User: The target is 7,8-dihydroneopterin aldolase from Cyanophyceae.

Target sequence: MRDRLIVSGLRYYGYTGLDEAERALGQWFEVDFELWADLRPAALSGQLCDSLDYRSAVAGIAELVKSNQFVLIESLAEAIAEMVLRETGASKAKIRLTKCHPPIPELTGRVTVEIVRP

Starting minibinder sequence: GIEKKEKEIKKLLKKLQPVVKKVDKLQAKGAEKYKKEIKKLLKKARPLIKKIAKLIKKIAPFVDISEFYGQLWDIIGDNPDLKRIVWEVTFEVQ

Advisor: All structures and binding effects described here are computed predictions, not laboratory measurements.

User: The first step mutates binder Asp74 to Phe. The aspartate forms a salt bridge with target Arg11 and a hydrogen bond with target Trp28. What happens?

Advisor: The mutation is predicted to be severely damaging. The binder no longer has a reliable placement on the target, probably because phenylalanine can supply neither the charge nor the hydrogen bond. The starting design remains the template, the best so far and the basis for the next mutation.

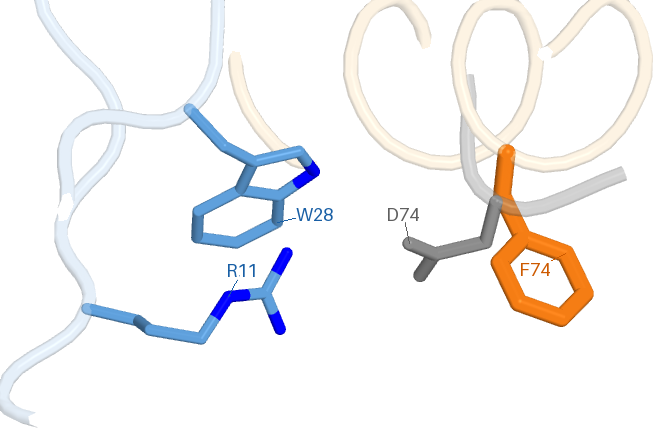
Binder Asp74 to Phe beside target Arg11 and Trp28, with the old side chain gray, the new one orange and target residues blue. Dashes in these pictures mark polar contacts in a single prediction; the text follows the consensus of the predictions, so the two can differ.

User: What about Gln94 to Met? This glutamine ends the binder chain and only grazes target Ala24.

Advisor: It comes out far ahead in the prediction and becomes the template. Methionine lies against Glu20, Ala21 and Ala24 on a target helix, where its flexible, nonpolar side chain plausibly suits the small alanines. Elsewhere, binder Ile65 gains contact with target Leu25.

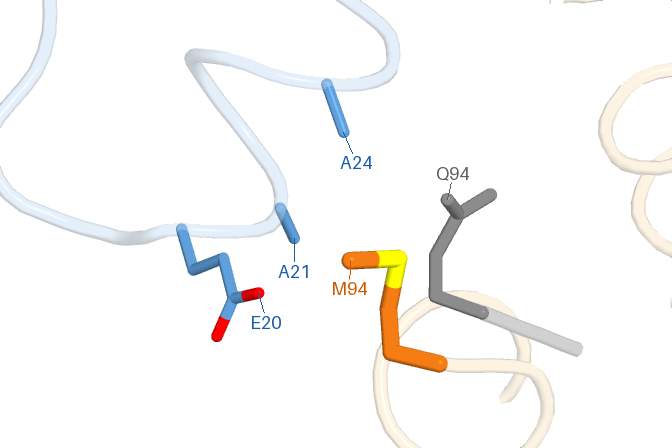
Binder Gln94 to Met, with target Glu20, Ala21 and Ala24.

User: Next is Trp87 to Met, in the binder's fourth helix. The tryptophan touches target Ala21, Glu22, His101 and Pro103, and hydrogen-bonds to the His101 backbone.

Advisor: This is predicted to be damaging, so Trp87 stays. Methionine trades those partners for target Pro105, and the binder shifts. A slender side chain probably cannot fill the space between the target's helix and loop as the broad ring does.

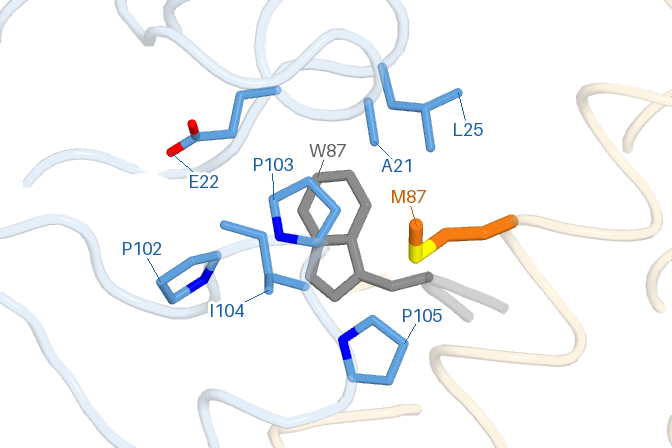
Binder Trp87 to Met, with target residues including Ala21, Glu22, Pro103 and Pro105.

User: In the same binder helix, Thr90 rests against target Leu25. How does Thr90 to Trp fare?

Advisor: It comes out behind in the prediction and is dropped. Tryptophan reaches target Ala21 as well as Leu25, but binder Met94 loses target Glu20 and Ala21. The large ring seems to compete for a surface its neighbor already covers.

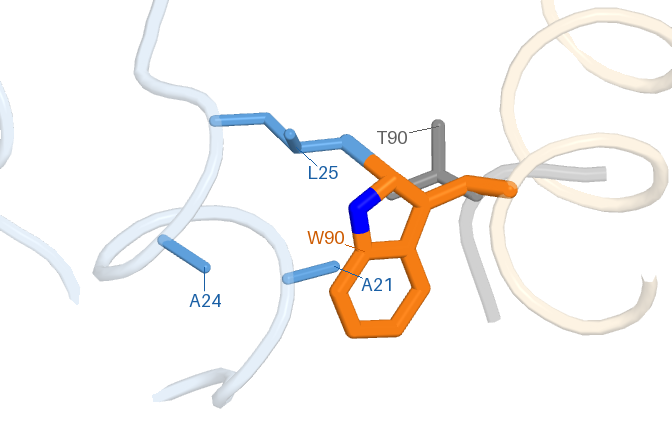
Binder Thr90 to Trp, near target Ala21, Ala24 and Leu25.

User: And Phe91 to Arg, also in the binder's fourth helix? In this template the phenylalanine has no consistent target partner.

Advisor: That mutation is predicted to be advantageous and joins Met94 in the template. Arginine forms a salt bridge with Asp19 in a target loop, so the likely gain is a charge pair where there was little interaction before.

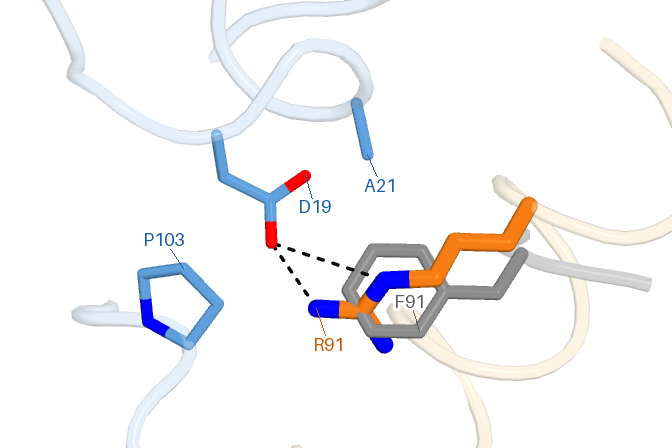
Binder Phe91 to Arg, with target Asp19, Ala21 and Pro103.

User: What does Trp73 to Phe do? From the binder's third helix, the tryptophan contacts target Tyr13, Gln27 and His101 and hydrogen-bonds to the backbone of target Gly26.

Advisor: The variant falls far behind in the prediction, and the template keeps Trp73. Phenylalanine meets target Leu25 and Pro103 instead, and as the binder moves, its Pro80 leaves target Thr108. Aromatic character alone seems insufficient without tryptophan's size and ring NH donor.

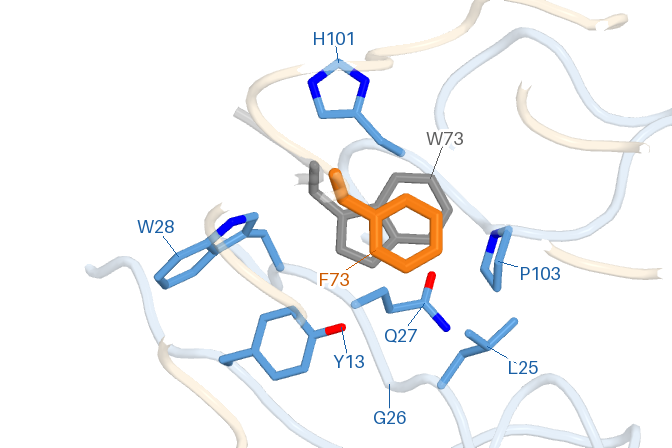
Binder Trp73 to Phe, with target residues including Tyr13, Leu25, Gly26 and Pro103.

User: Binder Gly70, in the third helix, hydrogen-bonds through its backbone to target Trp28. What about Gly70 to Ala?

Advisor: It is predicted to be damaging and is not kept. Alanine touches target Tyr13 and Trp28, but the binder is displaced and its Trp73 loses the bond to target Gly26. Even a methyl group may prevent the helix from seating closely.

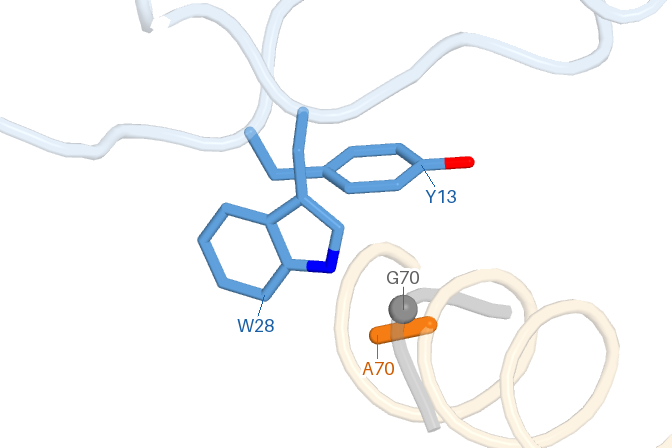
Binder Gly70 to Ala, beside target Tyr13 and Trp28.

User: The next step is Met94 to Ser, where the binder's methionine covers target Glu20, Ala21 and Ala24.

Advisor: Serine comes out behind in the prediction, leaving the template unchanged. It only brushes target Ala21 and Ala24, and is probably too short and polar to cover this patch.

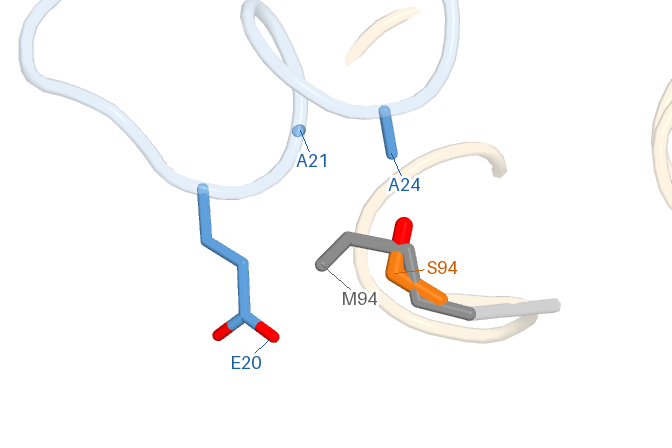
Binder Met94 to Ser, with target Glu20, Ala21 and Ala24.

User: How about binder Met94 to Leu, against that same patch?

Advisor: This is predicted to be tolerated, about level with the template, which retains methionine. Leucine preserves the contacts with target Glu20, Ala21 and Ala24, suggesting that a sizeable nonpolar side chain matters more than its exact shape.

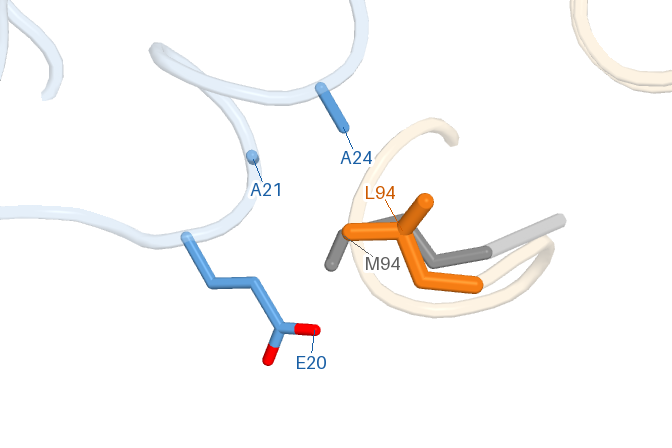
Binder Met94 to Leu, with target Glu20, Ala21 and Ala24.

User: Ser66, in the binder's third helix, sits against target Tyr13. What follows from Ser66 to Leu?

Advisor: The change is predicted to be strongly damaging, so serine stays. Leucine contacts target Tyr13 and Tyr15, while binder Ile65 loses target Leu25 and binder Trp87 loses target Gln27. Extra bulk may disturb the surrounding fit, though other contacts also form and the size of the loss is not clearly explained.

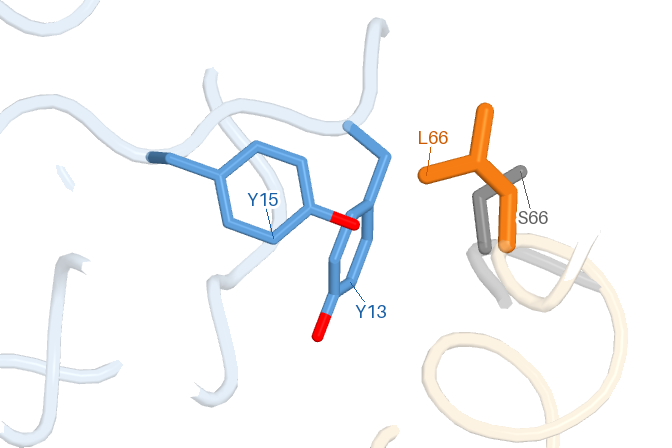
Binder Ser66 to Leu, beside target Tyr13 and Tyr15.

User: What of binder Trp73 to Gly? The ring still meets target Tyr13, Gln27 and His101 and bonds to the Gly26 backbone.

Advisor: Glycine comes out far behind in the prediction and is discarded. It makes only glancing contact with target His101, and the binder shifts. As with phenylalanine, losing the large ring and its hydrogen bond probably removes an anchor.

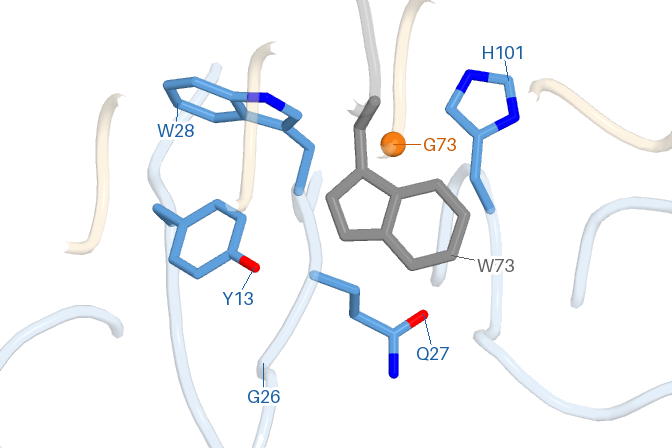
Binder Trp73 to Gly, with target Tyr13, Gly26, Gln27, Trp28 and His101.

User: Now Glu6 to Lys, in the binder's first helix. The glutamate makes no lasting contact with the target.

Advisor: The charge reversal is predicted to be neutral, and the template keeps Glu6. Lysine finds no steady partner either, presumably because this position lies away from the interface.

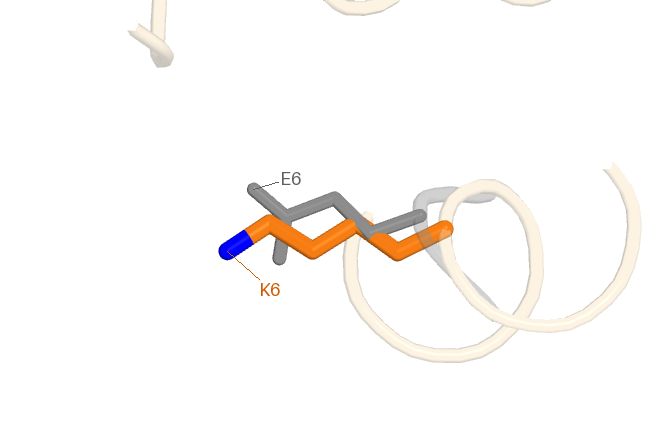
Binder Glu6 to Lys, with no target residue close enough to draw.

User: And binder Trp87 to Lys? The tryptophan currently touches target Ala21, Glu22, Gln27, His101 and Pro103, with its hydrogen bond to the His101 backbone.

Advisor: That is predicted to be highly damaging, and the template stands. Lysine merely skims target Asp19. The binder moves, and its Trp73 loses target Tyr13, Gly26 and Gln27, which suggests that the ring at position 87 also helps hold the other tryptophan in place.

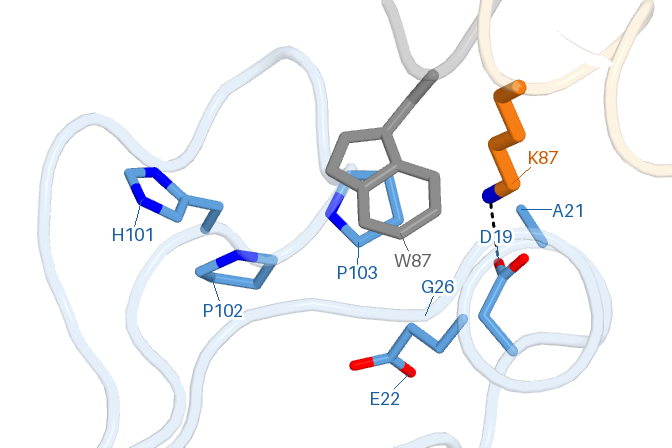
Binder Trp87 to Lys, with target residues including Asp19, Glu22, His101 and Pro103.

User: Binder Arg91 pairs with target Asp19. How does Arg91 to Leu compare?

Advisor: It lands far behind in the prediction, so arginine remains. Leucine leans on target Ala21 but cannot form the salt bridge. Together with the phenylalanine result, this suggests that positive charge serves better here than hydrophobic surface.

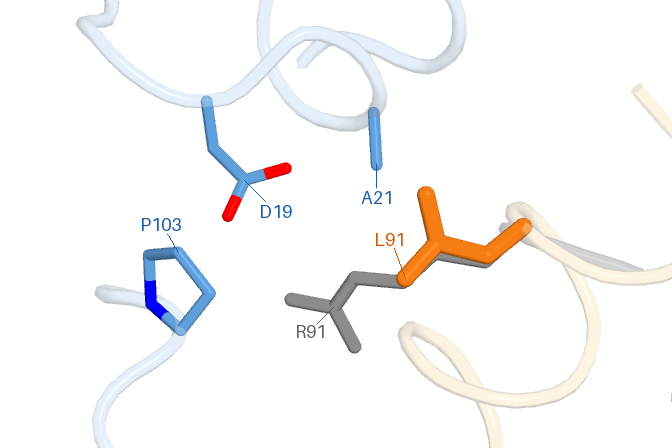
Binder Arg91 to Leu, near target Asp19, Ala21 and Pro103.

User: What about Gly70 to Ser, where the binder's backbone bonds to target Trp28?

Advisor: Serine is predicted to be damaging and is not carried forward. It touches and hydrogen-bonds to target Trp28, yet the binder shifts and its Trp73 loses target Gly26 and Gln27. The resemblance to alanine points to a lack of room for a side chain, polar or not.

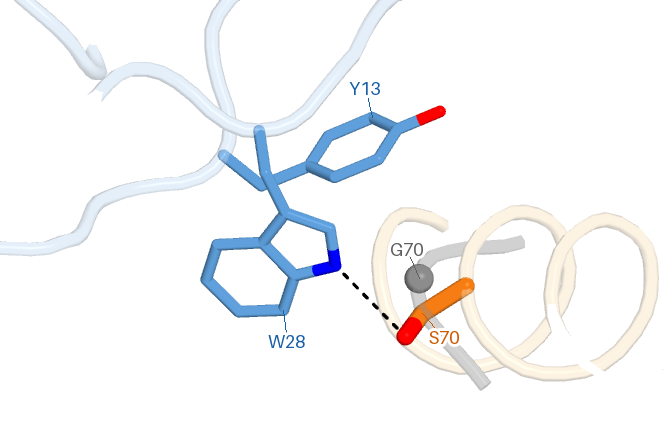
Binder Gly70 to Ser, beside target Tyr13 and Trp28.

User: Next is binder Trp87 to Phe. The tryptophan spans from target Ala21 and Glu22 to Gln27, His101 and Pro103, bonding to the His101 backbone.

Advisor: In the prediction it comes out far behind, and Trp87 is retained. Phenylalanine contacts target Ala21, Glu22, Leu25 and Pro103 but misses Gln27 and His101. Like methionine and lysine, it fails to make the backbone hydrogen bond, so the site probably needs both tryptophan's breadth and its donor.

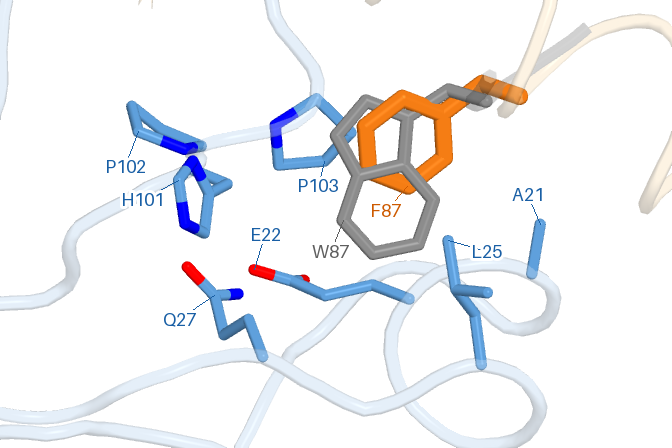
Binder Trp87 to Phe, with target residues including Ala21, Glu22, Leu25, His101 and Pro103.

User: Tyr69, in the binder's third helix, lies against target Leu25. What happens with Tyr69 to Gly?

Advisor: The mutation is predicted to be advantageous and enters the template. Glycine itself hardly reaches target Tyr13, but binder Ile56 and Trp73 now meet target Leu25, while binder Thr90 leaves it. Binder Ile65 also gains target Tyr15. Removing the ring may let these neighbors settle closer to the target.

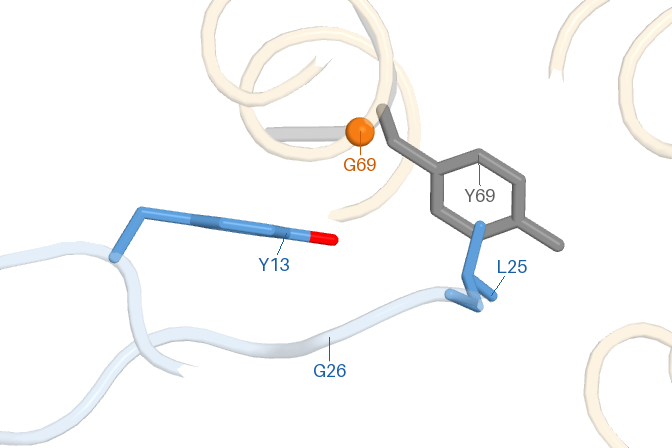
Binder Tyr69 to Gly, with target Tyr13, Leu25 and Gly26.

User: And binder Gly69 to Ile, given the glycine's faint contact with target Tyr13?

Advisor: Isoleucine is predicted to be very damaging, so glycine stays. The new side chain touches target Tyr13 and Leu25, but binder Ile56 loses target Leu25 and binder Ile65 loses target Tyr15. As with tyrosine, bulk here appears to displace more useful contacts.

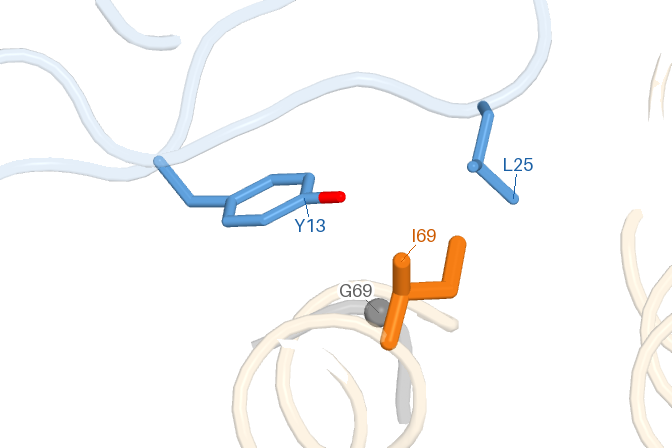
Binder Gly69 to Ile, beside target Tyr13 and Leu25.

User: Which design is best overall?

Advisor: The variant combining Tyr69 to Gly, Phe91 to Arg and Gln94 to Met, which comes out far ahead of the start in the prediction and has a confidently modelled interface.

Its sequence: GIEKKEKEIKKLLKKLQPVVKKVDKLQAKGAEKYKKEIKKLLKKARPLIKKIAKLIKKIAPFVDISEFGGQLWDIIGDNPDLKRIVWEVTREVM

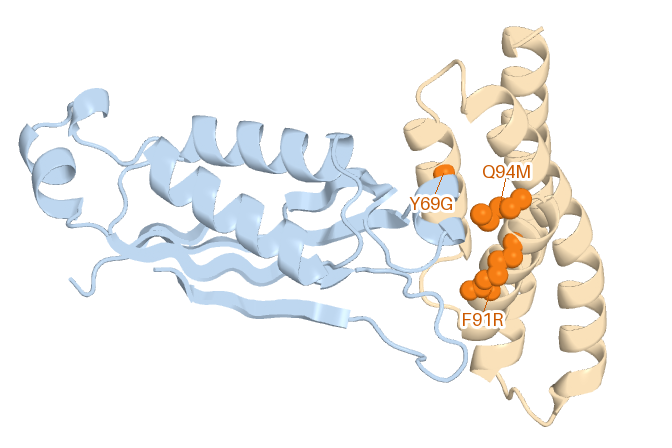
The whole final complex, with the target pale blue, the binder pale orange and side chains that differ from the start as orange spheres.

User: What does this target want from a binder?

Advisor: The predictions favor tryptophans at binder positions 73 and 87, each combining broad contact with a hydrogen bond to the target backbone, at Gly26 and His101 respectively. They also favor complementary charges: binder Asp74 for target Arg11, with a hydrogen bond to target Trp28, and binder Arg91 for target Asp19. At binder position 94, methionine or leucine suits the target patch of Glu20, Ala21 and Ala24. Binder Pro80 and Lys83 engage the target loop from His101 to Thr108, although no step tests them.

Around these anchors, the predictions favor small binder residues: Ser66, Gly69, Gly70 and Thr90. They argue against adding bulk there, replacing either tryptophan even with phenylalanine, or exchanging a salt bridge for a hydrophobic side chain. A larger residue can gain contacts of its own and still weaken predicted binding, apparently by costing its neighbors theirs.